Researcher: The target is a DUF7674 domain-containing protein from Paenibacillus. Its site is mostly helical, with hydrophobic patches among acidic residues.

The target sequence is: MKYNELSKIFVNEFPQFRLNLIEHEALYEEVLNHVFFGDLNDYLIRLLRKNIETELLIRLFEFYERMELKGDTSVKEVLSCTILERLGDEKEILEIAYRYMGKTTRKASDNIERVWGRL

The starting 90-residue minibinder is: MSERALKFLGRALSLPLLSAPASRRAELSDEEIKEYFKEYVRAIPRGERDAGALQMGIAIRKRAEDSEEARRFIDLFRDAFREVYEEEAA

This is the structural model for those sequences.
């Protein structure tokens, strides 16, 4: 899984976000993965806070586990520094997210929380 | 943290907004805060702005008084980032 392919792979697995990617590319004229996934964090947080669409949450966190296991260095940075870094803003949200995290995603999350002293 | 994540970090930490006392920052309007963030974005070449966004997120976390301020600033930074591109397209 390469950085320049990340968003295309993501929206092929999650077609509901294809319009977000089209709009992103129209504005920025390229894919800025930290910005793209950073913008999607608001939706992710809403799903977690309400603990709804659990099938989608399962599939999203399976994708995050693949980012950590199969992603290049830059893809792993998107997961850790943009997606997981956001989840620790509210302990209640992070605790819900723990239910969905695979093993290597959880390890990455624990490291981020340690870095920022939130646990 | 990667070397890419550090390239603009010093510039982000030196932004007058983030160097100001928390009481002063609390008095600023959303538009005033966004203008500081826009100056940061404009100073970075387009091809490096994704890394610049990452490093501003880090800088906000290092400087923010608490999670609430960090959340507010990150949201305003995302708005400012988008607005710079909208302005450049106009």

Modeller: All structures and outcomes here come from prediction rather than measurement, so real binding may differ. Residues are the binder's unless we call them the target's.

Researcher: The first step is D50T with R61Y, in helix 4. D50 touches target Y3, L32, N33 and H34. R61 lies against target W116 and forms salt bridges with target E85 and D89. Would this variant bind less well than the start?

Modeller: No, it is predicted to bind about as well, and the start remains the incumbent, our best so far. T50 rests on target H34, while Y61 only grazes target E85. One swap may offset the other.

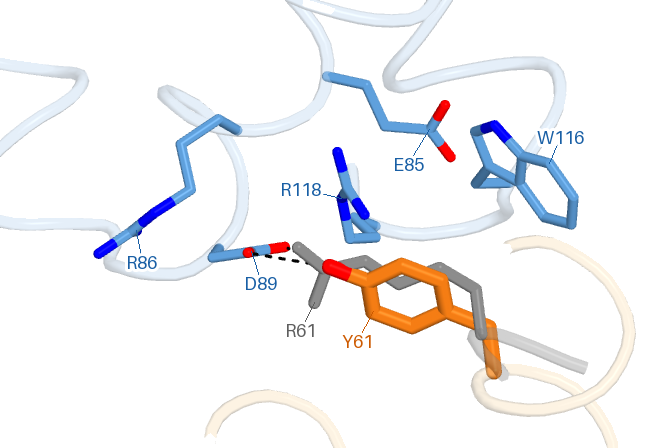
R61Y beside target E85, D89 and W116, with the old side chain gray, the new one orange and target residues blue. The close-ups each come from a single predicted structure, whose polar contacts are dashed; some don't hold up in repeat predictions, and the text doesn't count them.

Researcher: G10, in helix 1, has no lasting contact, and E86, in helix 5, brushes target L27. Is G10R with E86Q bad news for binding?

Modeller: No, good news: predicted binding rises, and this becomes the incumbent. Q86 settles against target L27, while R10 makes no lasting contact. A neutral amide may suit that leucine better than a charge, though neither swap is tested alone.

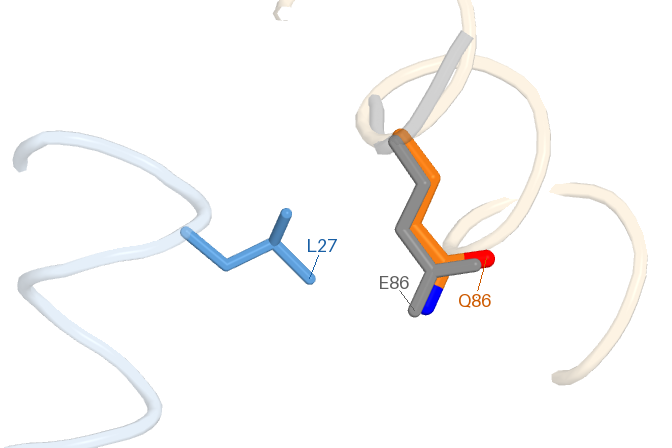
E86Q beside target L27.

Researcher: Next is D50G with F81V. D50 hydrogen-bonds to target Y3 and touches target L32; F81, in helix 5, sits against target Y28, L32 and V35. Does this bind more tightly than the incumbent?

Modeller: No, far less tightly in the prediction. The binder shifts, G50 hardly makes contact, and V81 misses target L32. The smaller residues probably leave that patch underfilled.

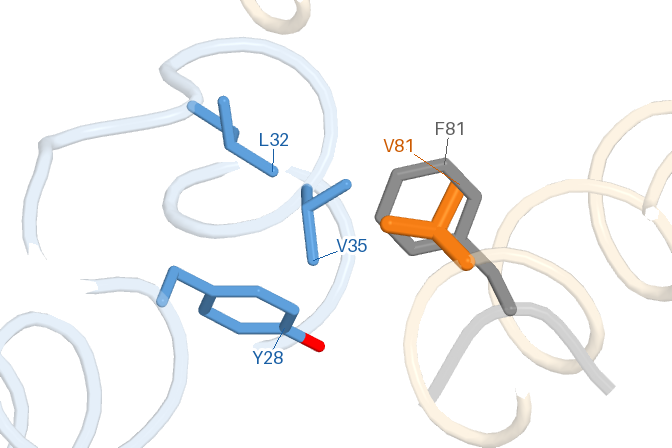
F81V beside target Y28, L32 and V35.

Researcher: R78, in helix 5, hydrogen-bonds to the backbone of target G38 and pairs with target D39 and D42. F81 covers the hydrophobic patch. Will the target be bound less tightly after R78K with F81L?

Modeller: Yes, far less tightly, as modelled. K78 keeps those partners, but L81 loses target L32, suggesting that leucine lacks the ring's reach.

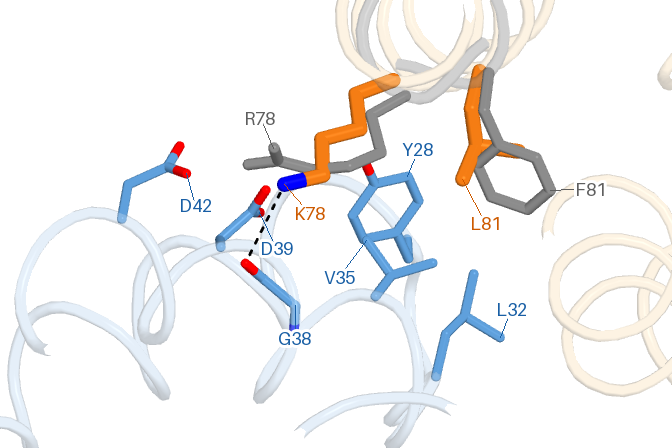
R78K and F81L beside target Y28, L32, V35, G38, D39 and D42.

Researcher: In helix 5, R71 pairs with target D89 beside target R86, and Y85 leans on target L27 and Y28. Does R71N with Y85F hold on more tightly?

Modeller: Seemingly not; its predicted grip loosens greatly. F85 keeps its neighbours, but N71 loses the salt bridge and R61 leaves target W116. The missing charge or the missing hydroxyl could be responsible.

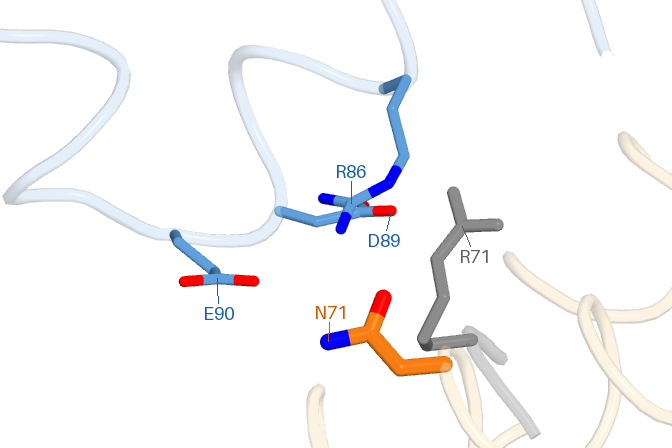
R71N beside target R86, D89 and E90.

Researcher: R78 pairs with target D39 and D42, while R82, a helical turn along, skims target L27, Y28 and D39. Is binding preserved, improved or reduced following R78E with R82E?

Modeller: Greatly reduced, the prediction says, and the binder has no reliable placement. The new acids would plausibly repel the target's aspartates.

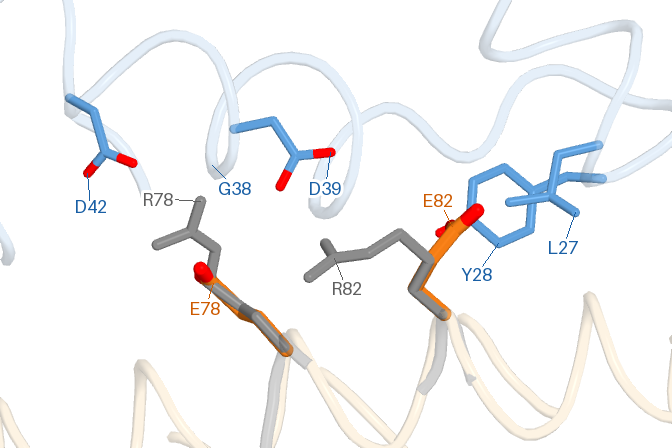
R78E and R82E laid onto the incumbent's pose, near target L27, Y28, D39 and D42.

Researcher: L54, in helix 4, touches target H34 and C81, and R61 pairs with target E85 and D89. Would L54Y with R61E bind less well than the incumbent?

Modeller: Yes, it is expected to bind much less well. Y54 keeps the same neighbours, but E61 loses the salt bridges and sits near target D89, so repulsion is a likely contributor.

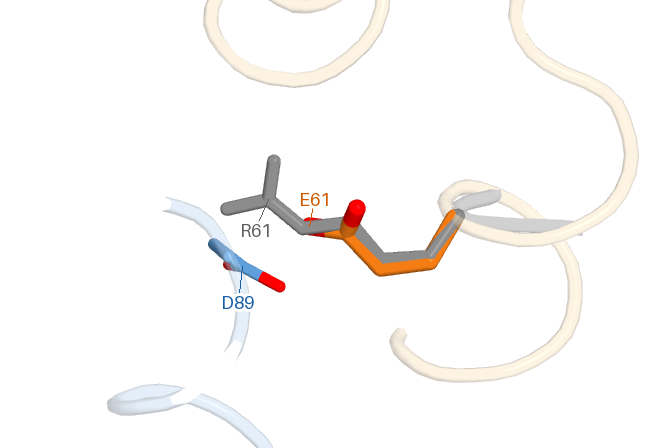
R61E near target D89, with the old binder laid onto the new pose.

Researcher: R82 lightly touches target L27 and Y28, where Y85 rests. Is R82N with Y85Q bad news?

Modeller: Yes, predicted binding suffers badly. No dependable arrangement emerges, so lost aromatic packing and lost positive charge are only possible causes.

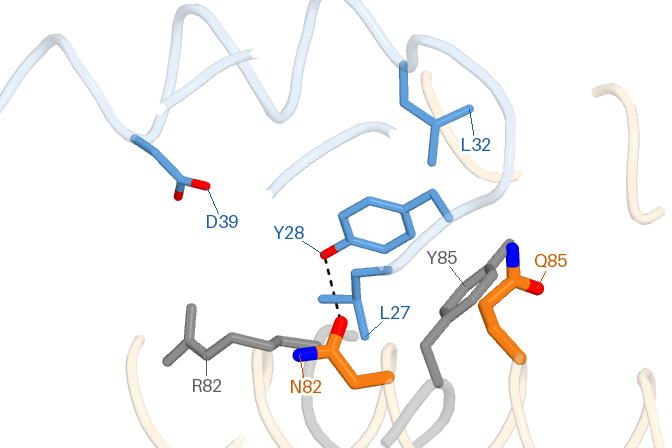
R82N and Y85Q near target L27, Y28, L32 and D39.

Researcher: R71P with Y85L replaces the arginine paired with target D89 and the ring on target L27 and Y28. Does it bind more tightly than the incumbent?

Modeller: No, less tightly, as computed. The binder shifts, P71 has no stable contact, and L85 keeps only target Y28. New contacts, from M1 to target I112 and V115 and from R4 to target E77, may cushion the loss.

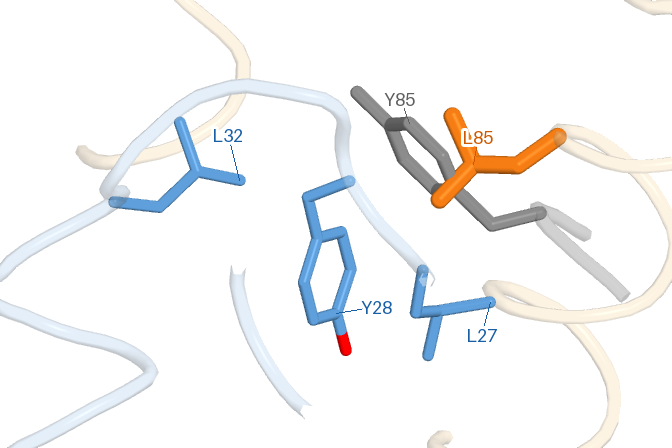
Y85L near target L27, Y28 and L32.

Researcher: L54 meets target H34 and C81; R78 meets target G38, D39 and D42. Will the target be bound less tightly after L54I with R78K?

Modeller: Yes, less tightly in the model. I54 loses target C81, and K78 retains only the backbone hydrogen bond. Lysine keeps the salt bridges alongside F81L, so it may simply hold them less dependably than arginine.

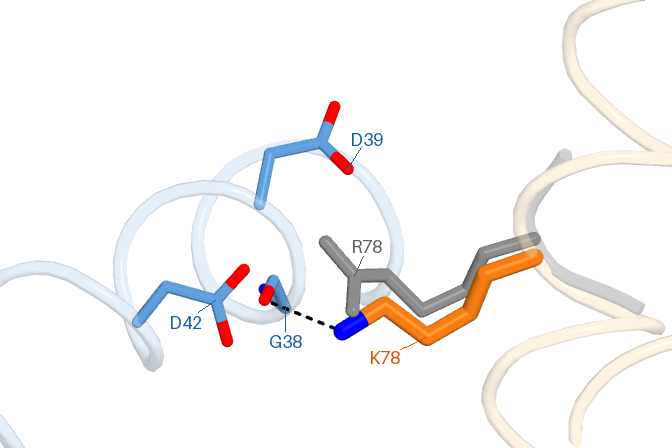
R78K beside target G38, D39 and D42.

Researcher: S67, in helix 5, grazes target R118, and R82 grazes target L27, Y28 and D39. Does S67P with R82K hold on more tightly?

Modeller: Seemingly not; its modelled grip loosens. P67 has no persistent contact, and K82 brushes the same residues as before. These small contact changes don't explain the loss.

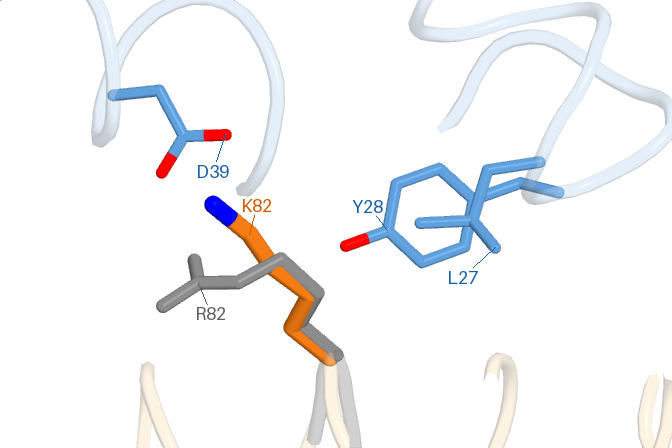
R82K beside target L27, Y28 and D39.

Researcher: D50 touches target Y3 and L32, and R82 lies at the edge of target D39. Is binding preserved, improved or reduced following D50M with R82V?

Modeller: Sharply reduced in the prediction, with no trustworthy placement to explain why. Valine is a poorer helix former and removes a charge near an acid, but methionine may also fit badly.

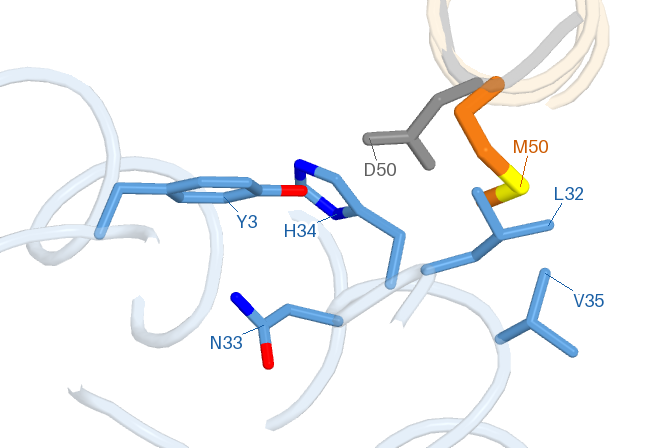
D50M laid onto the incumbent's pose, near target Y3, L32 and H34.

Researcher: R61 engages target E85, D89 and W116, while R82 skims target L27, Y28 and D39. Would R61V with R82F bind less well?

Modeller: Yes, far less well by prediction, and its position is uncertain. Removing both positive charges probably makes a poorer match for this acidic surface.

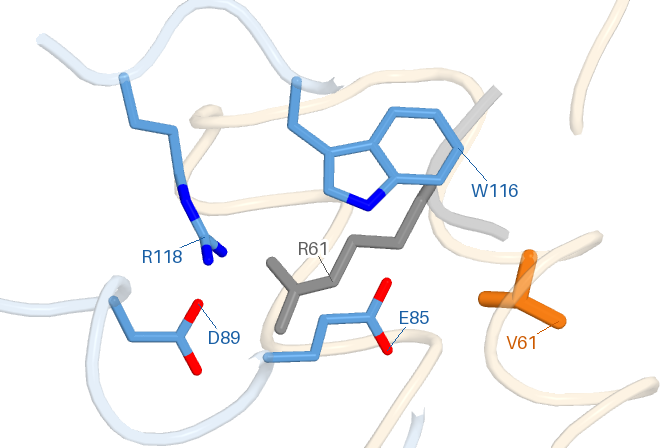
R61V laid onto the incumbent's pose, near target E85, D89 and W116.

Researcher: R61M with R78I replaces the arginines paired with target E85 and D89 and with target D39 and D42. Is that bad news?

Modeller: Yes, computed binding suffers heavily, and no clear docking emerges. Methionine and isoleucine can pack but cannot form salt bridges, presumably leaving both acidic patches poorly matched.

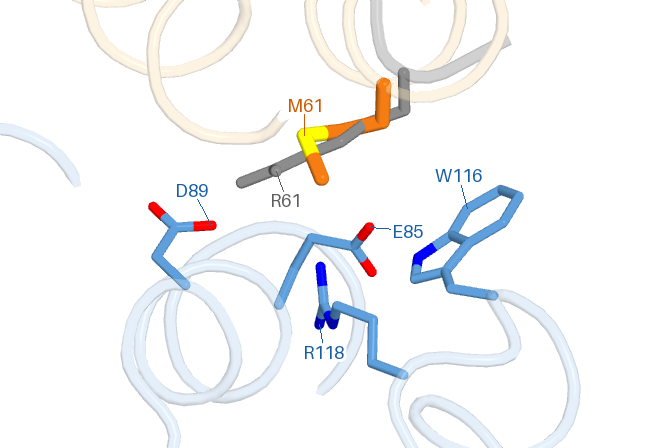
R61M near target E85, D89 and W116.

Researcher: R82 brushes target L27, Y28 and D39, and Y85 lies on the first two. Does R82K with Y85S bind more tightly than the incumbent?

Modeller: No, it is predicted to bind less tightly. K82 loses the light touch on target D39. S85 still meets target L27 and Y28, but probably covers less of them.

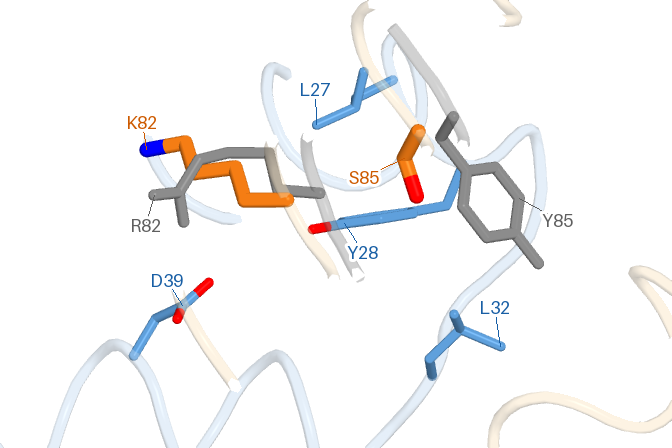
Y85S and R82K near target L27, Y28, L32 and D39.

Researcher: D50 contacts target Y3 and L32, and R61 contacts target E85, D89 and W116. Will the target be bound less tightly after D50V with R61L?

Modeller: Yes, much less tightly in the model, with no credible placement. Leucine's lack of charge may matter, though this step cannot separate the swaps.

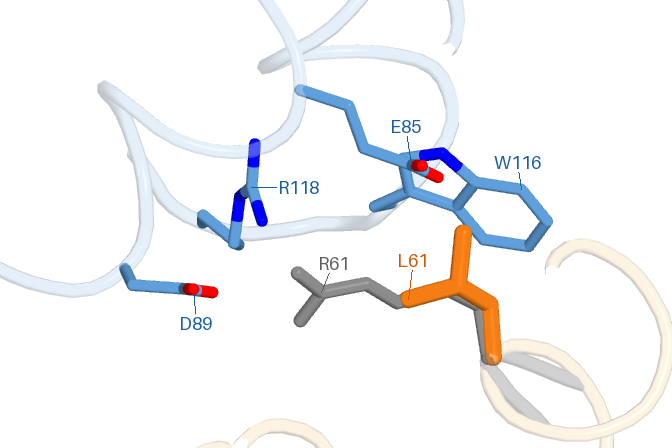
R61L laid onto the incumbent's pose, near target E85, D89 and W116.

Researcher: S23, in helix 2, has no regular contact, while D50 hydrogen-bonds to target Y3 and touches target L32. Does S23E with D50V hold on more tightly?

Modeller: Seemingly yes: predicted binding improves, and both swaps enter the incumbent. V50 nestles against target L32 and H34, while E23 stays off the interface. Valine may suit this partly nonpolar spot, though E23 could help indirectly. This also points to R61L as the likelier problem in the previous step.

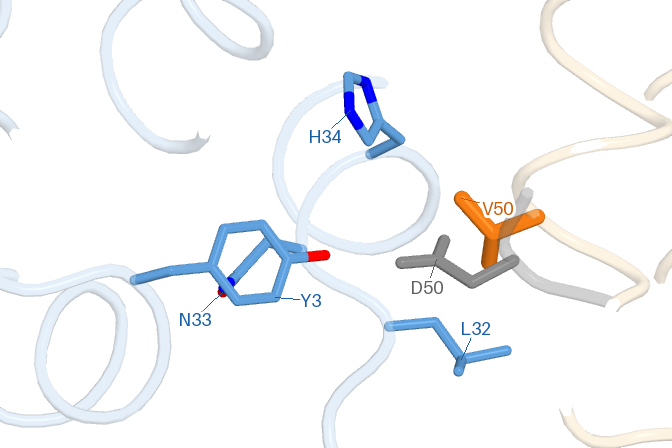
D50V beside target Y3, L32, N33 and H34.

Researcher: R78 now holds target G38 and D39, and F81 covers target Y28, L32 and V35. Is binding preserved, improved or reduced following R78K with F81I?

Modeller: Greatly reduced, as modelled, and the contacts are too uncertain to read. Like valine and leucine, isoleucine may be a poor substitute for the ring, and lysine may add to the cost.

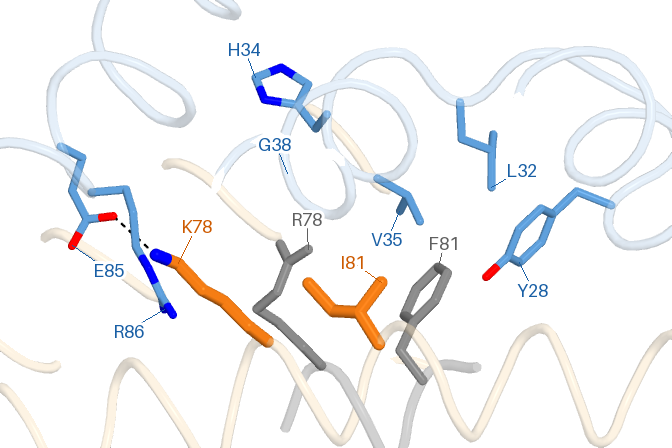
R78K and F81I near target Y28, L32, V35 and G38.

Researcher: V50 rests on target L32 and H34, and R82 just reaches target L27 and Y28. Would V50F with R82P bind less well than the incumbent?

Modeller: Yes, far less well is the prediction, with no reliable bound structure. Proline probably disrupts helix 5, and phenylalanine may crowd its neighbours.

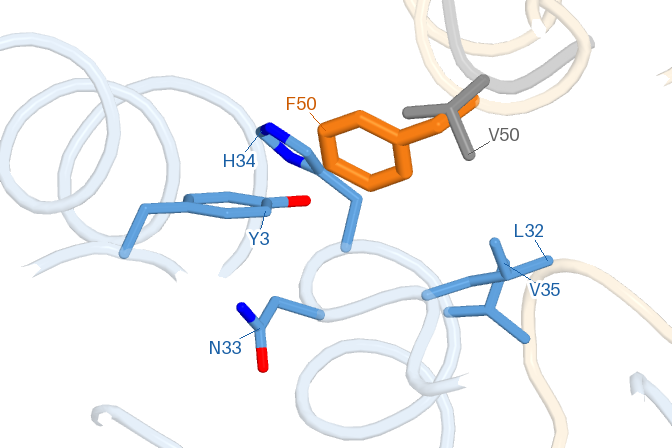
V50F laid onto the incumbent's pose, near target Y3, L32 and H34.

Researcher: Which design is best overall?

Modeller: The one carrying G10R, S23E, D50V and E86Q. It is predicted to bind far better than the start, with a confidently modelled interface.

Its sequence is: MSERALKFLRRALSLPLLSAPAERRAELSDEEIKEYFKEYVRAIPRGERVAGALQMGIAIRKRAEDSEEARRFIDLFRDAFREVYQEEAA

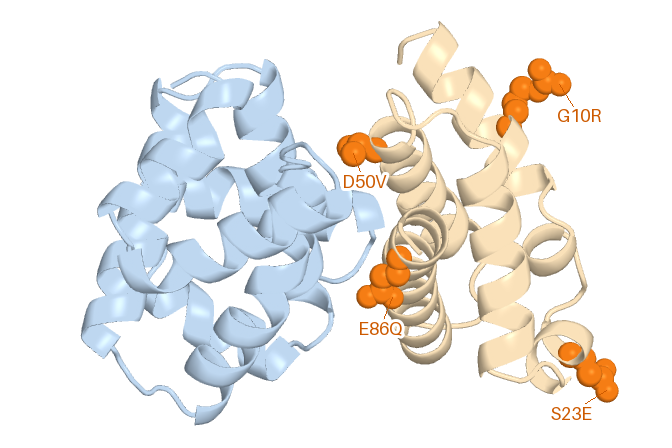
The final complex, with the target pale blue, the binder pale orange and side chains that differ from the start as orange spheres.

Researcher: What does this target want from a binder?

Modeller: Every step pairs two swaps, so single-position preferences are inferences. The predictions favor arginines facing the target's acids: R61 at target E85 and D89, R71 at target D89, and R78 at target D39 and the backbone of target G38. In a loop, R46 also pairs with target E29.

They favor aromatic F81 and Y85 over the patch formed by target L27, Y28, L32 and V35, with neutral Q86 at its edge. Compact, nonpolar V50 and L54 suit the area around target H34.

They disfavor acids at 61 or 78, smaller side chains at 81 or 85, and prolines in helix 5. Even lysine at 78 or 82 appears only in variants predicted to bind less well, so R82 is worth keeping despite its light contact. Tyrosine at 61 is tolerated alongside T50, but aliphatic replacements there all accompany large predicted losses.